Client: This site mixes greasy side chains with charged ones and exposed backbone. How does a nanobody cover the first without burying the rest unpaired? My target is an actinomycete coenzyme Q-binding protein of the COQ10 START domain family.

Target: MQHVVLHALAEGLTPADVYRRISDYGRYPEYSDAFREVRVEPPLPDGSTVSDWTVEFRGGLMRWRERDTYSPETYSLAFEQISGDFQTFEGSWRCEPRGGGTLVVYTAAFDLGIPSLAEVLGPVAESTVRTNIARVLRGLADAEVIDEPSAAARD

Starting nanobody: QVQLVESGGGLVQAGGTLKLSCAASGSVIDFSLMAWYRQAPGKQRELVASIHDDGSADYADSVKGRFTISKDNAENTLYLRMNSLKPEDTAVYYCKAIEDTEDRIEFYWGQGTQVTVSS

Predicted complex (target, then binder):
């Protein structure tokens, strides 16, 4: 099981604005060539969507479908693979006020489902996710990734 | 282009035996890993068994001693022999193959074959 947590600061944008931008999955290919195709189906009656992803990984393509659950009242978005190349893939986006702007928290947990491959490919997959999400954050929300929040100021 | 096609599913009584096959076609590719997965209604897809190109195999605890994975490299065919079948083994069974070269990784899945075990 691999885990990714990214924190990014979007100065000058509200959490609502950042949330709207990062939830626009269809625009991700504009900001990283690794997102070869992202298609979002029309909303289901409960407001969730199913989206279809084709993403470059280590010279090849990973493909999956996921369910996306939107919580605009808390500026958060959850996703979970329903079929595809992962054994499991799930995570969330959360946007919260920070100073005059927005702190974005991206989390993902994923597993290829074969232990021998996870040891070798896990770190590569983790780095790939970090790189691509960082590009999206910069492109969509002008947000700069930090390795961890400025925790000293928060506590 | 690589295609994986499963066969050998069907209806069988508890205690019975089935042999699943997964034929790989398209190009001659040396897969680094092949595996069987299964998905029962309302459940997540789970790993059943895997086999590496060196012939070493791994099994989920729920099938150890009952199921045997094997590969025929000359025919590019993966097998799953399922003995002592239980109703809990009812699922769609999927073949997966992984091509891992020095610069590239590719994932291939079959369309699935239904296995139904009646009591």
């Amino acid at each position: 099981m691999q885990h990714v947590v990214l924190h990014a600061l979007a100065e000058g944008l509200t959490p609502a604005d950042v949330y709207r931008r990062i939830s626009d999955y269809g625009r991700y290919p504009e900001y990283s060539d690794a997102f070869r195709e992202v298609r979002v189906e029309p909303p289901l009656p409960d407001g969730s969507t199913v989206s279809d992803w084709t993403v470059e990984f280590r010279g090849g393509l990973m493909r999956w479908r996921e369910r996306d659950t939107y919580s605009p009242e808390t500026y958060s978005l959850a996703f979970e693979q329903i079929s595809g190349d992962f054994q499991t893939f799930e995570g969330s986006w959360r946007c919260e006020p920070r100073g005059g702007g927005t702190l974005v928290v991206y989390t993902a947990a994923f597993d290829l489902g074969i232990p021998s491959l996870a040891e070798v490919l896990g770190p590569v997959a983790e780095s790939t996710v970090r790189t691509n999400i960082a590009r999206v954050l910069r492109g969509l929300a002008d947000a700069e990734v930090i390795d961890e929040p400025s925790a000293a100021a928060r506590d | 282009q690589v295609q994986l096609v499963e066969s050998g599913g069907g209806l069988v009584q508890a205690g019975g035996t089935l042999k699943l096959s997964c034929a790989a076609s398209g190009s001659v590719i040396d897969f680094s890993l092949m595996a069987w997965y299964r998905q029962a209604p309302g459940k997540q897809r789970e790993l059943v068994a895997s086999i590496h190109d060196d012939g070493s195999a791994d099994y989920a605890d729920s099938v150890k001693g009952r199921f045997t994975i094997s590969k025929d490299n000359a025919e590019n065919t993966l097998y799953l022999r399922m003995n002592s079948l239980k109703p809990e083994d009812t699922a769609v069974y999927y073949c997966k193959a992984i091509e891992d070269t020095e610069d590239r990784i590719e994932f291939y899945w079959g369309q699935g074959t239904q296995v139904t075990v009646s009591s």

Consultant: Every structure and binding effect here comes from a model, with nothing measured at the bench. Numbering is sequential along each chain, with no antibody scheme. The binder's CDR3 lies along the target's Phe57 to Met62 stretch, reaching Asp85 and Ile114, while CDR2 hydrogen-bonds to the target's Ser116.

Client: For the first trial, would ordering I98V/F107K give me a better binder?

Consultant: No, a far worse one is predicted. In CDR3, Ile98 rests on the target's Ile114, and Phe107 on its Met62 and Asp85. The variant has no reliable pose. Trimming one hydrophobic contact and charging another could both contribute.

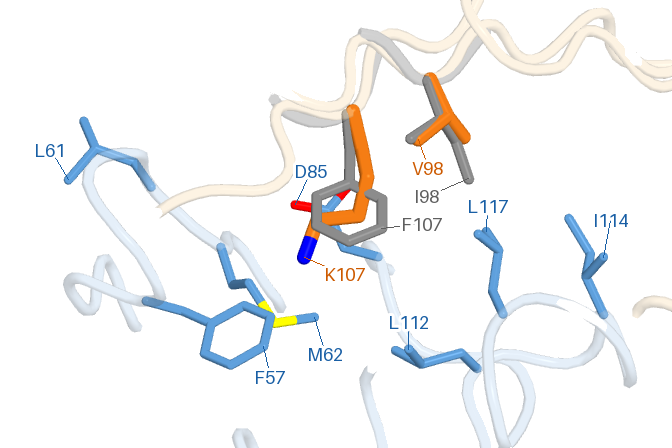
I98V/F107K overlaid on the earlier pose near target Met62, Asp85 and Ile114, with old side chains gray, new ones orange and target residues blue. Here and below, any dashes link polar atoms that lie close in one sampled model; the description keeps to bonds found in a majority of the models.

Client: Does E102Y/F107E raise, lower or preserve binding?

Consultant: It lowers predicted binding sharply, leaving no dependable pose. CDR3's Glu102 only grazes the target's Arg58, so I suspect position 107, where an acid replaces a ring beside the target's acidic Asp85.

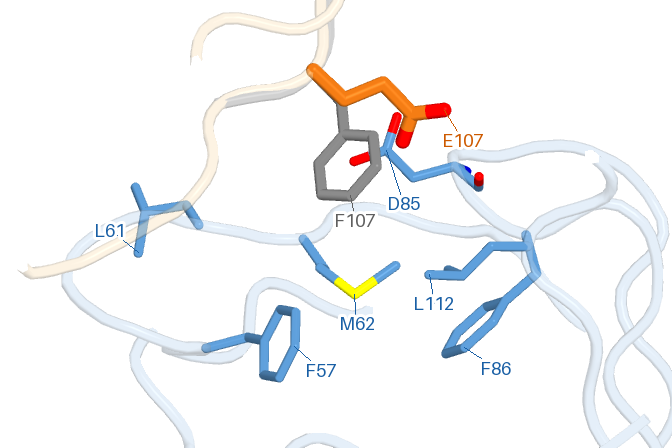
F107E overlaid on the earlier pose near target Met62 and Asp85.

Client: Does K96V/I105Q hurt or help?

Consultant: It hurts badly in the model, which cannot place the variant confidently. Within CDR3, Lys96 merely brushes the target's Asp85 and Leu112, but Ile105 lies against its Phe57 and Arg58 and pairs backbones with Arg58. Glutamine may fit poorly there, though the swaps aren't separated.

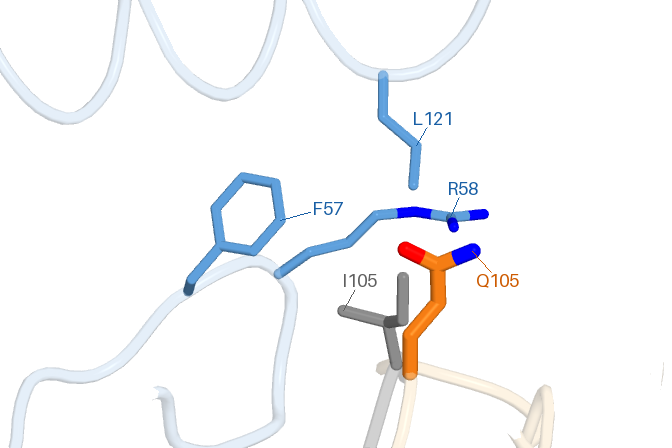
I105Q overlaid on the earlier pose near target Phe57, Arg58 and Leu121.

Client: How does L33F/D100E compare with the working design?

Consultant: It probably matches it. In CDR1, Leu33 hardly reaches the target's Ser116, whereas phenylalanine settles on its Ile114. In CDR3, Glu100 preserves Asp100's salt bridge to the target's Arg58, but Arg104 leaves the target's Gly59. With no net gain, the starting sequence remains the working design.

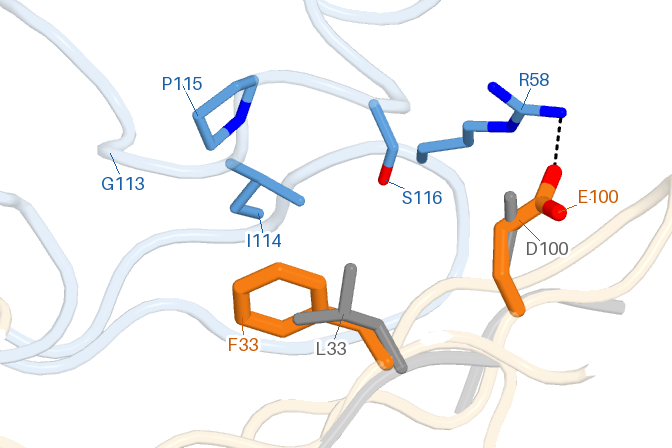
D100E/L33F near target Arg58, Ile114 and Ser116.

Client: After I98R/I105V, does binding go down?

Consultant: Yes, the prediction drops steeply, with no trustworthy pose. Arginine brings charge where Ile98 meets the target's greasy Ile114, and valine shortens the side chain against its Phe57. The charge seems the harsher change, but that is inference.

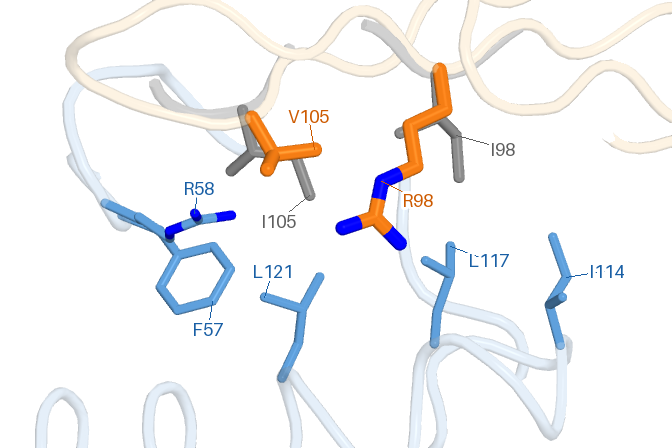
I105V/I98R overlaid on the earlier pose near target Phe57, Arg58 and Ile114.

Client: Would you keep I105Q/F107N or drop it?

Consultant: Drop it; modelled binding suffers greatly and the pose is uncertain. Polar amides replace the hydrophobic groups covering the target's Phe57 and Met62, plausibly weakening neighboring anchors together.

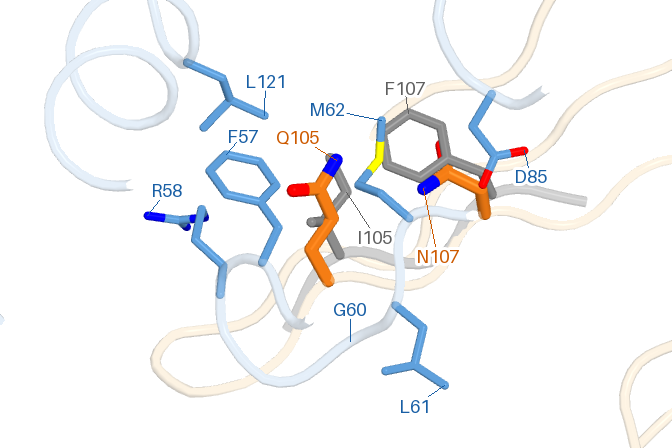
I105Q/F107N near target Phe57, Arg58, Met62 and Asp85.

Client: Would ordering L33P/K96T get me something better?

Consultant: No, an equivalent binder is expected, so neither swap carries forward. Pro33 lies on the target's Ile114 and Leu117, while Thr96 makes no lasting contact. The binder's Ala35 and Leu47 also reach Ile114, and its Arg45 bonds to the backbone of target Gly84, though Arg104 leaves target Gly59. Extra contacts need not improve a design.

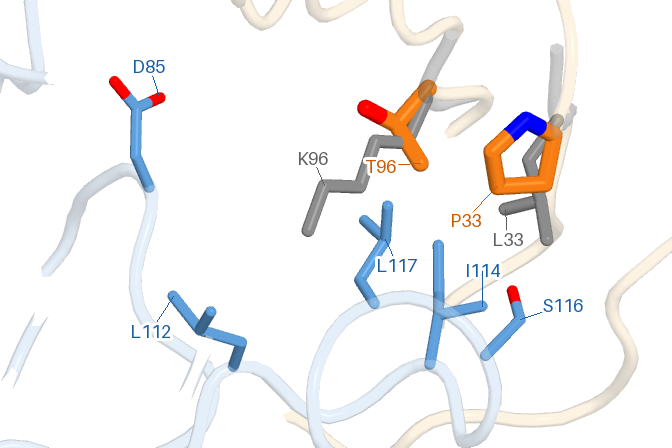
L33P/K96T near target Asp85, Ile114 and Leu117.

Client: Is binding raised, lowered or preserved by I105Q/F107H?

Consultant: Greatly lowered, by prediction, without a convincing pose. Histidine keeps a ring for the target's Met62, but a smaller, more polar one. Every variant with the binder's Gln105 has fared badly, so histidine's own effect is unclear.

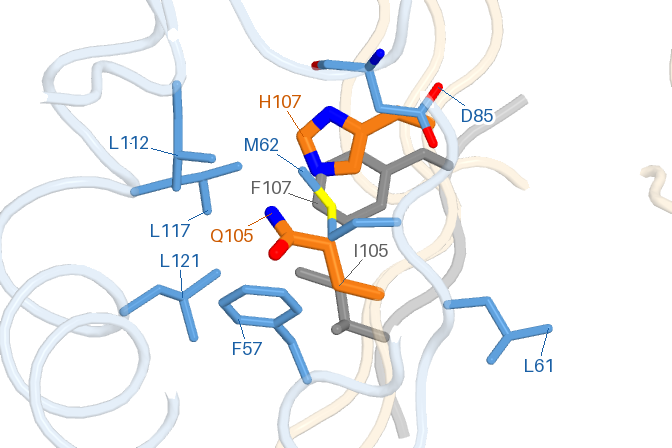
I105Q/F107H near target Phe57, Met62 and Asp85.

Client: Is R104Y/F107D a help or a hindrance?

Consultant: A severe hindrance in the model, and no pose is credible. The binder's Arg104 contact with target Gly59 has already vanished elsewhere without net cost. That points toward Asp107, which gives up the ring on the target's Met62 and may repel its Asp85.

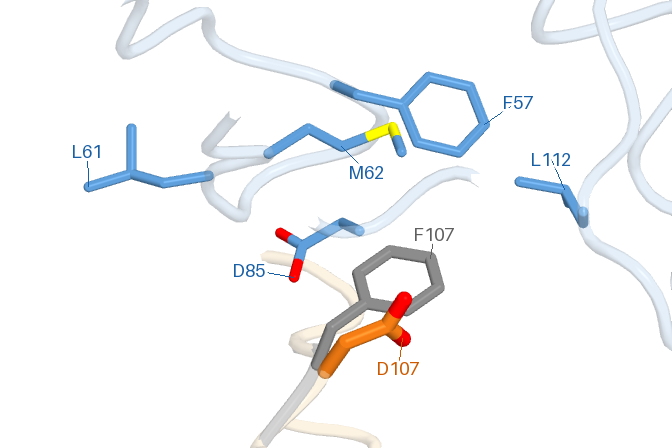
F107D overlaid on the earlier pose near target Met62 and Asp85.

Client: How does D100L/I105S measure up to the working design?

Consultant: It probably outperforms it by a wide margin, and becomes the working design. Position 100 trades its salt bridge to the target's Arg58 for leucine packing on the helical Leu121. Ser105 keeps isoleucine's contacts with the target's Phe57 and Arg58, including the backbone pairing. The binder's Leu47 and Ser50 now meet target Ile114, and its Glu106 forms a salt bridge with target Arg63, while Arg104 leaves Gly59.

Burying leucine may be worth more than an exposed ion pair, and serine may let the loop settle, but the credit belongs to both together.

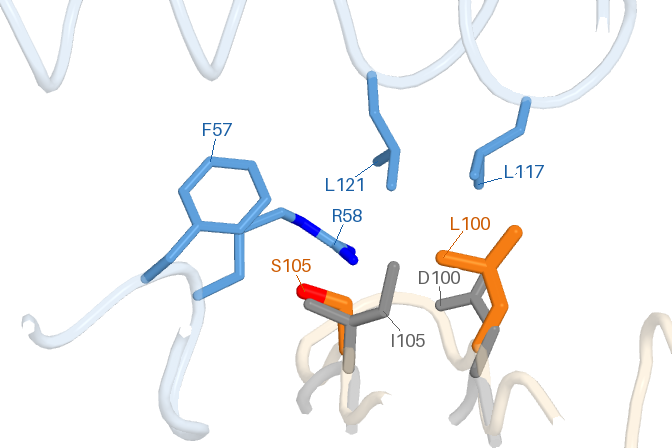
I105S/D100L near target Phe57, Arg58, Leu117 and Leu121.

Client: With I98F/S105E, does binding fall?

Consultant: Yes, it is computed to fall a long way, with no secure pose. The binder's Ile98 now rests on target Leu117, where a ring might crowd it. Glu105 would put a charge against the target's Phe57, a cost that nearby Arg58 may not offset.

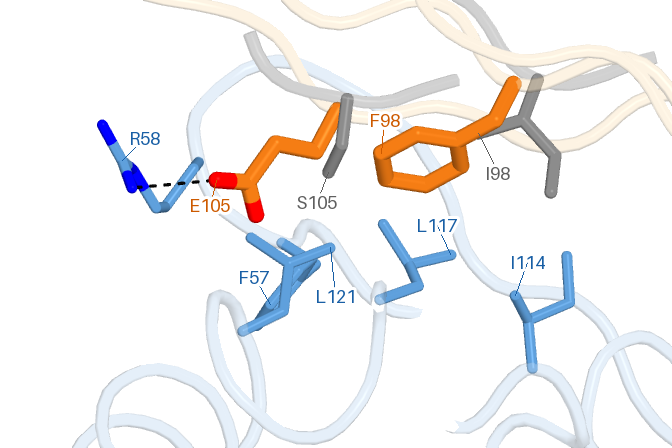
S105E/I98F near target Phe57, Arg58 and Leu117.

Client: Should I keep or drop D103W/S105V?

Consultant: Drop it; predicted binding suffers. At CDR3 position 103, tryptophan only skims the target's Arg58 and Gly59, as aspartate does. Val105 retains the backbone bond and the contact with target Phe57, but packs on Leu121 instead of Arg58. These small shifts don't clearly explain the decline.

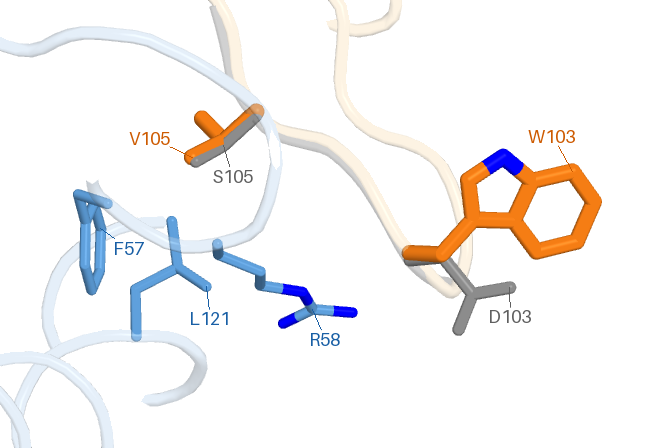
S105V/D103W near target Phe57, Arg58 and Leu121.

Client: Would S50M/S105F be a better binder to order?

Consultant: No, a worse one is predicted. In CDR2, Met50 touches the target's Ile114 just as serine does. Phe105 keeps serine's contacts and adds target Ile114 and Leu121. Around it, the binder's Leu47 moves from Ile114 to Pro115, Ile98 moves from Leu117 to Ile114, and Tyr37 bonds to the target's Gly113 backbone. The binder's Lys96 loses its bond to the target's Asp85 backbone. Added bulk may be displacing a better fit.

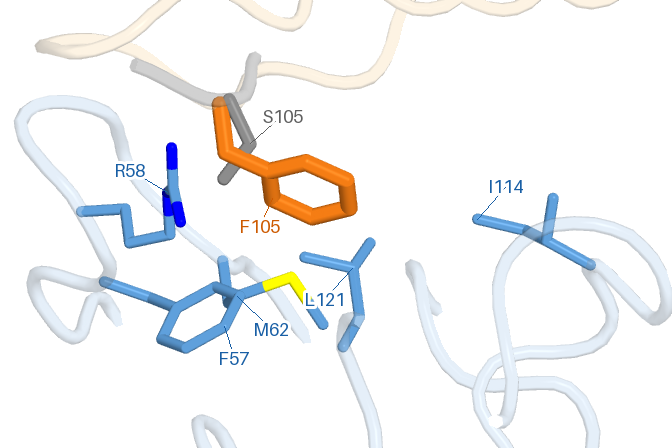
S105F near target Phe57, Arg58, Ile114 and Leu121.

Client: Does L100F/D103E raise binding, lower it or leave it alone?

Consultant: It lowers it in the model. Phe100 extends leucine's contact with target Leu121 to Arg58 and Leu117, while Glu103 stays peripheral. But the binder's Leu47 and Ser50 lose target Ile114, and Ile98 shifts onto it from Leu117. The rigid ring may pry neighboring contacts apart.

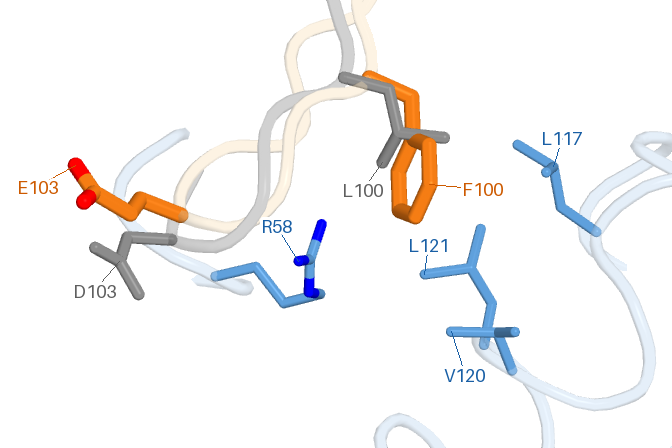
L100F/D103E near target Arg58, Leu117 and Leu121.

Client: Does S50Y/L100M help or hurt?

Consultant: It helps predicted binding, and this becomes the working design. Tyr50 keeps serine's contact with target Ile114 and adds Pro115, a natural partner for an aromatic face. Met100 keeps leucine's hold on target Leu121 with a more flexible chain. The new contact suggests tyrosine matters, though neither swap appears alone.

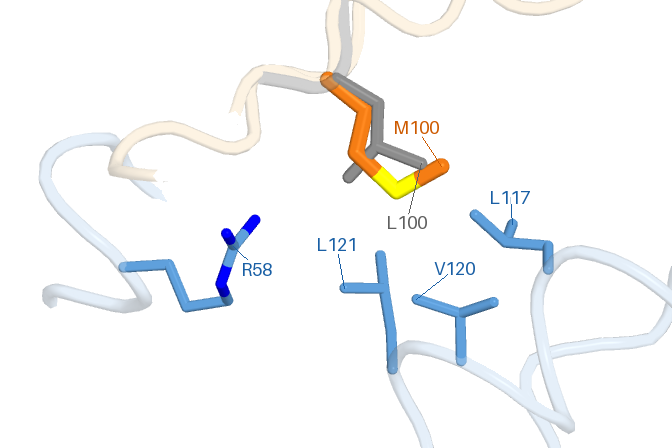
L100M near target Arg58, Leu117 and Leu121.

Client: How does Y50S/S105V stand against the working design?

Consultant: It probably underperforms it. Returning to Ser50 gives up the target's Pro115. Val105 keeps the backbone pairing and adds target Leu121, but lacks the hydroxyl with which Ser105 now bonds to target Arg58. The binder's Thr101 also loses its bond to Arg58, and Met100 reaching target Leu117 apparently doesn't compensate.

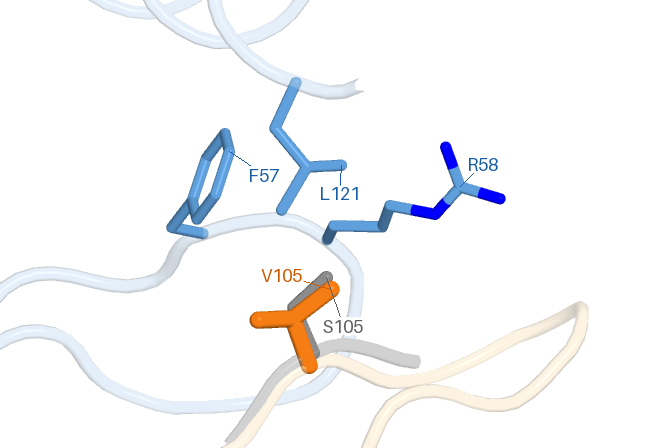
S105V near target Phe57, Arg58 and Leu121.

Client: Does binding go down after L33Y/F107Q?

Consultant: Yes, it is expected to go down. Tyr33 keeps leucine's present contact with target Ile114, adds Leu117 and hydrogen-bonds to Ser116, but the binder's His52 loses its own bond to that serine. Met100 also reaches target Leu117. Gln107 still touches the target's Asp85 yet leaves Met62 behind, which plausibly outweighs the gains.

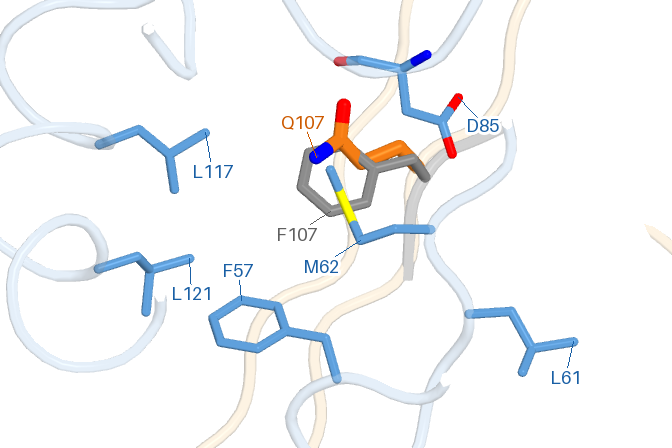
F107Q near target Phe57, Met62 and Asp85.

Client: Which design comes out best overall?

Consultant: The one carrying S50Y/D100M/I105S. It is predicted to bind far better than the start, with moderate confidence in its interface.

Final design: QVQLVESGGGLVQAGGTLKLSCAASGSVIDFSLMAWYRQAPGKQRELVAYIHDDGSADYADSVKGRFTISKDNAENTLYLRMNSLKPEDTAVYYCKAIEMTEDRSEFYWGQGTQVTVSS

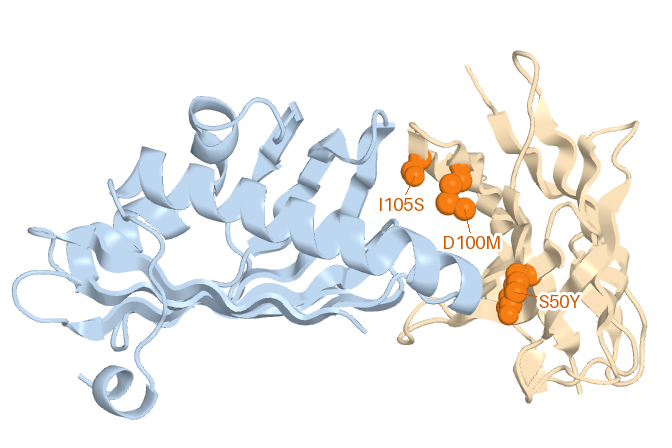
The final complex, with the target pale blue, the binder pale orange and side chains that differ from the start as orange spheres.

Client: So what does this target want from a binder?

Consultant: The predictions favor hydrophobic cover for its helical patch: the binder's Leu33, Leu47 and Tyr50 around target Ile114, with the tyrosine reaching Pro115, Ile98 on target Leu117, and methionine or leucine at 100 on target Leu121.

They also favor polar pairing along the loop and strand. The binder's small Ser105 sits against target Phe57 and bonds to Arg58, as do the backbones of binder residues 101, 102 and 104. Its Glu106 pairs with the target's Arg63 and Leu61 backbone. Phe107 covers target Met62, Lys96 and Trp109 bond to target Asp85, and His52 bonds to target Ser116.

Because the swaps come in pairs, the cautions are inferences: avoid polar or charged replacements for the binder's Phe107, charge or extra bulk at 98, phenylalanine at 100, and enlarging Ser105. More contacts at one side chain can coincide with a poorer predicted fit overall.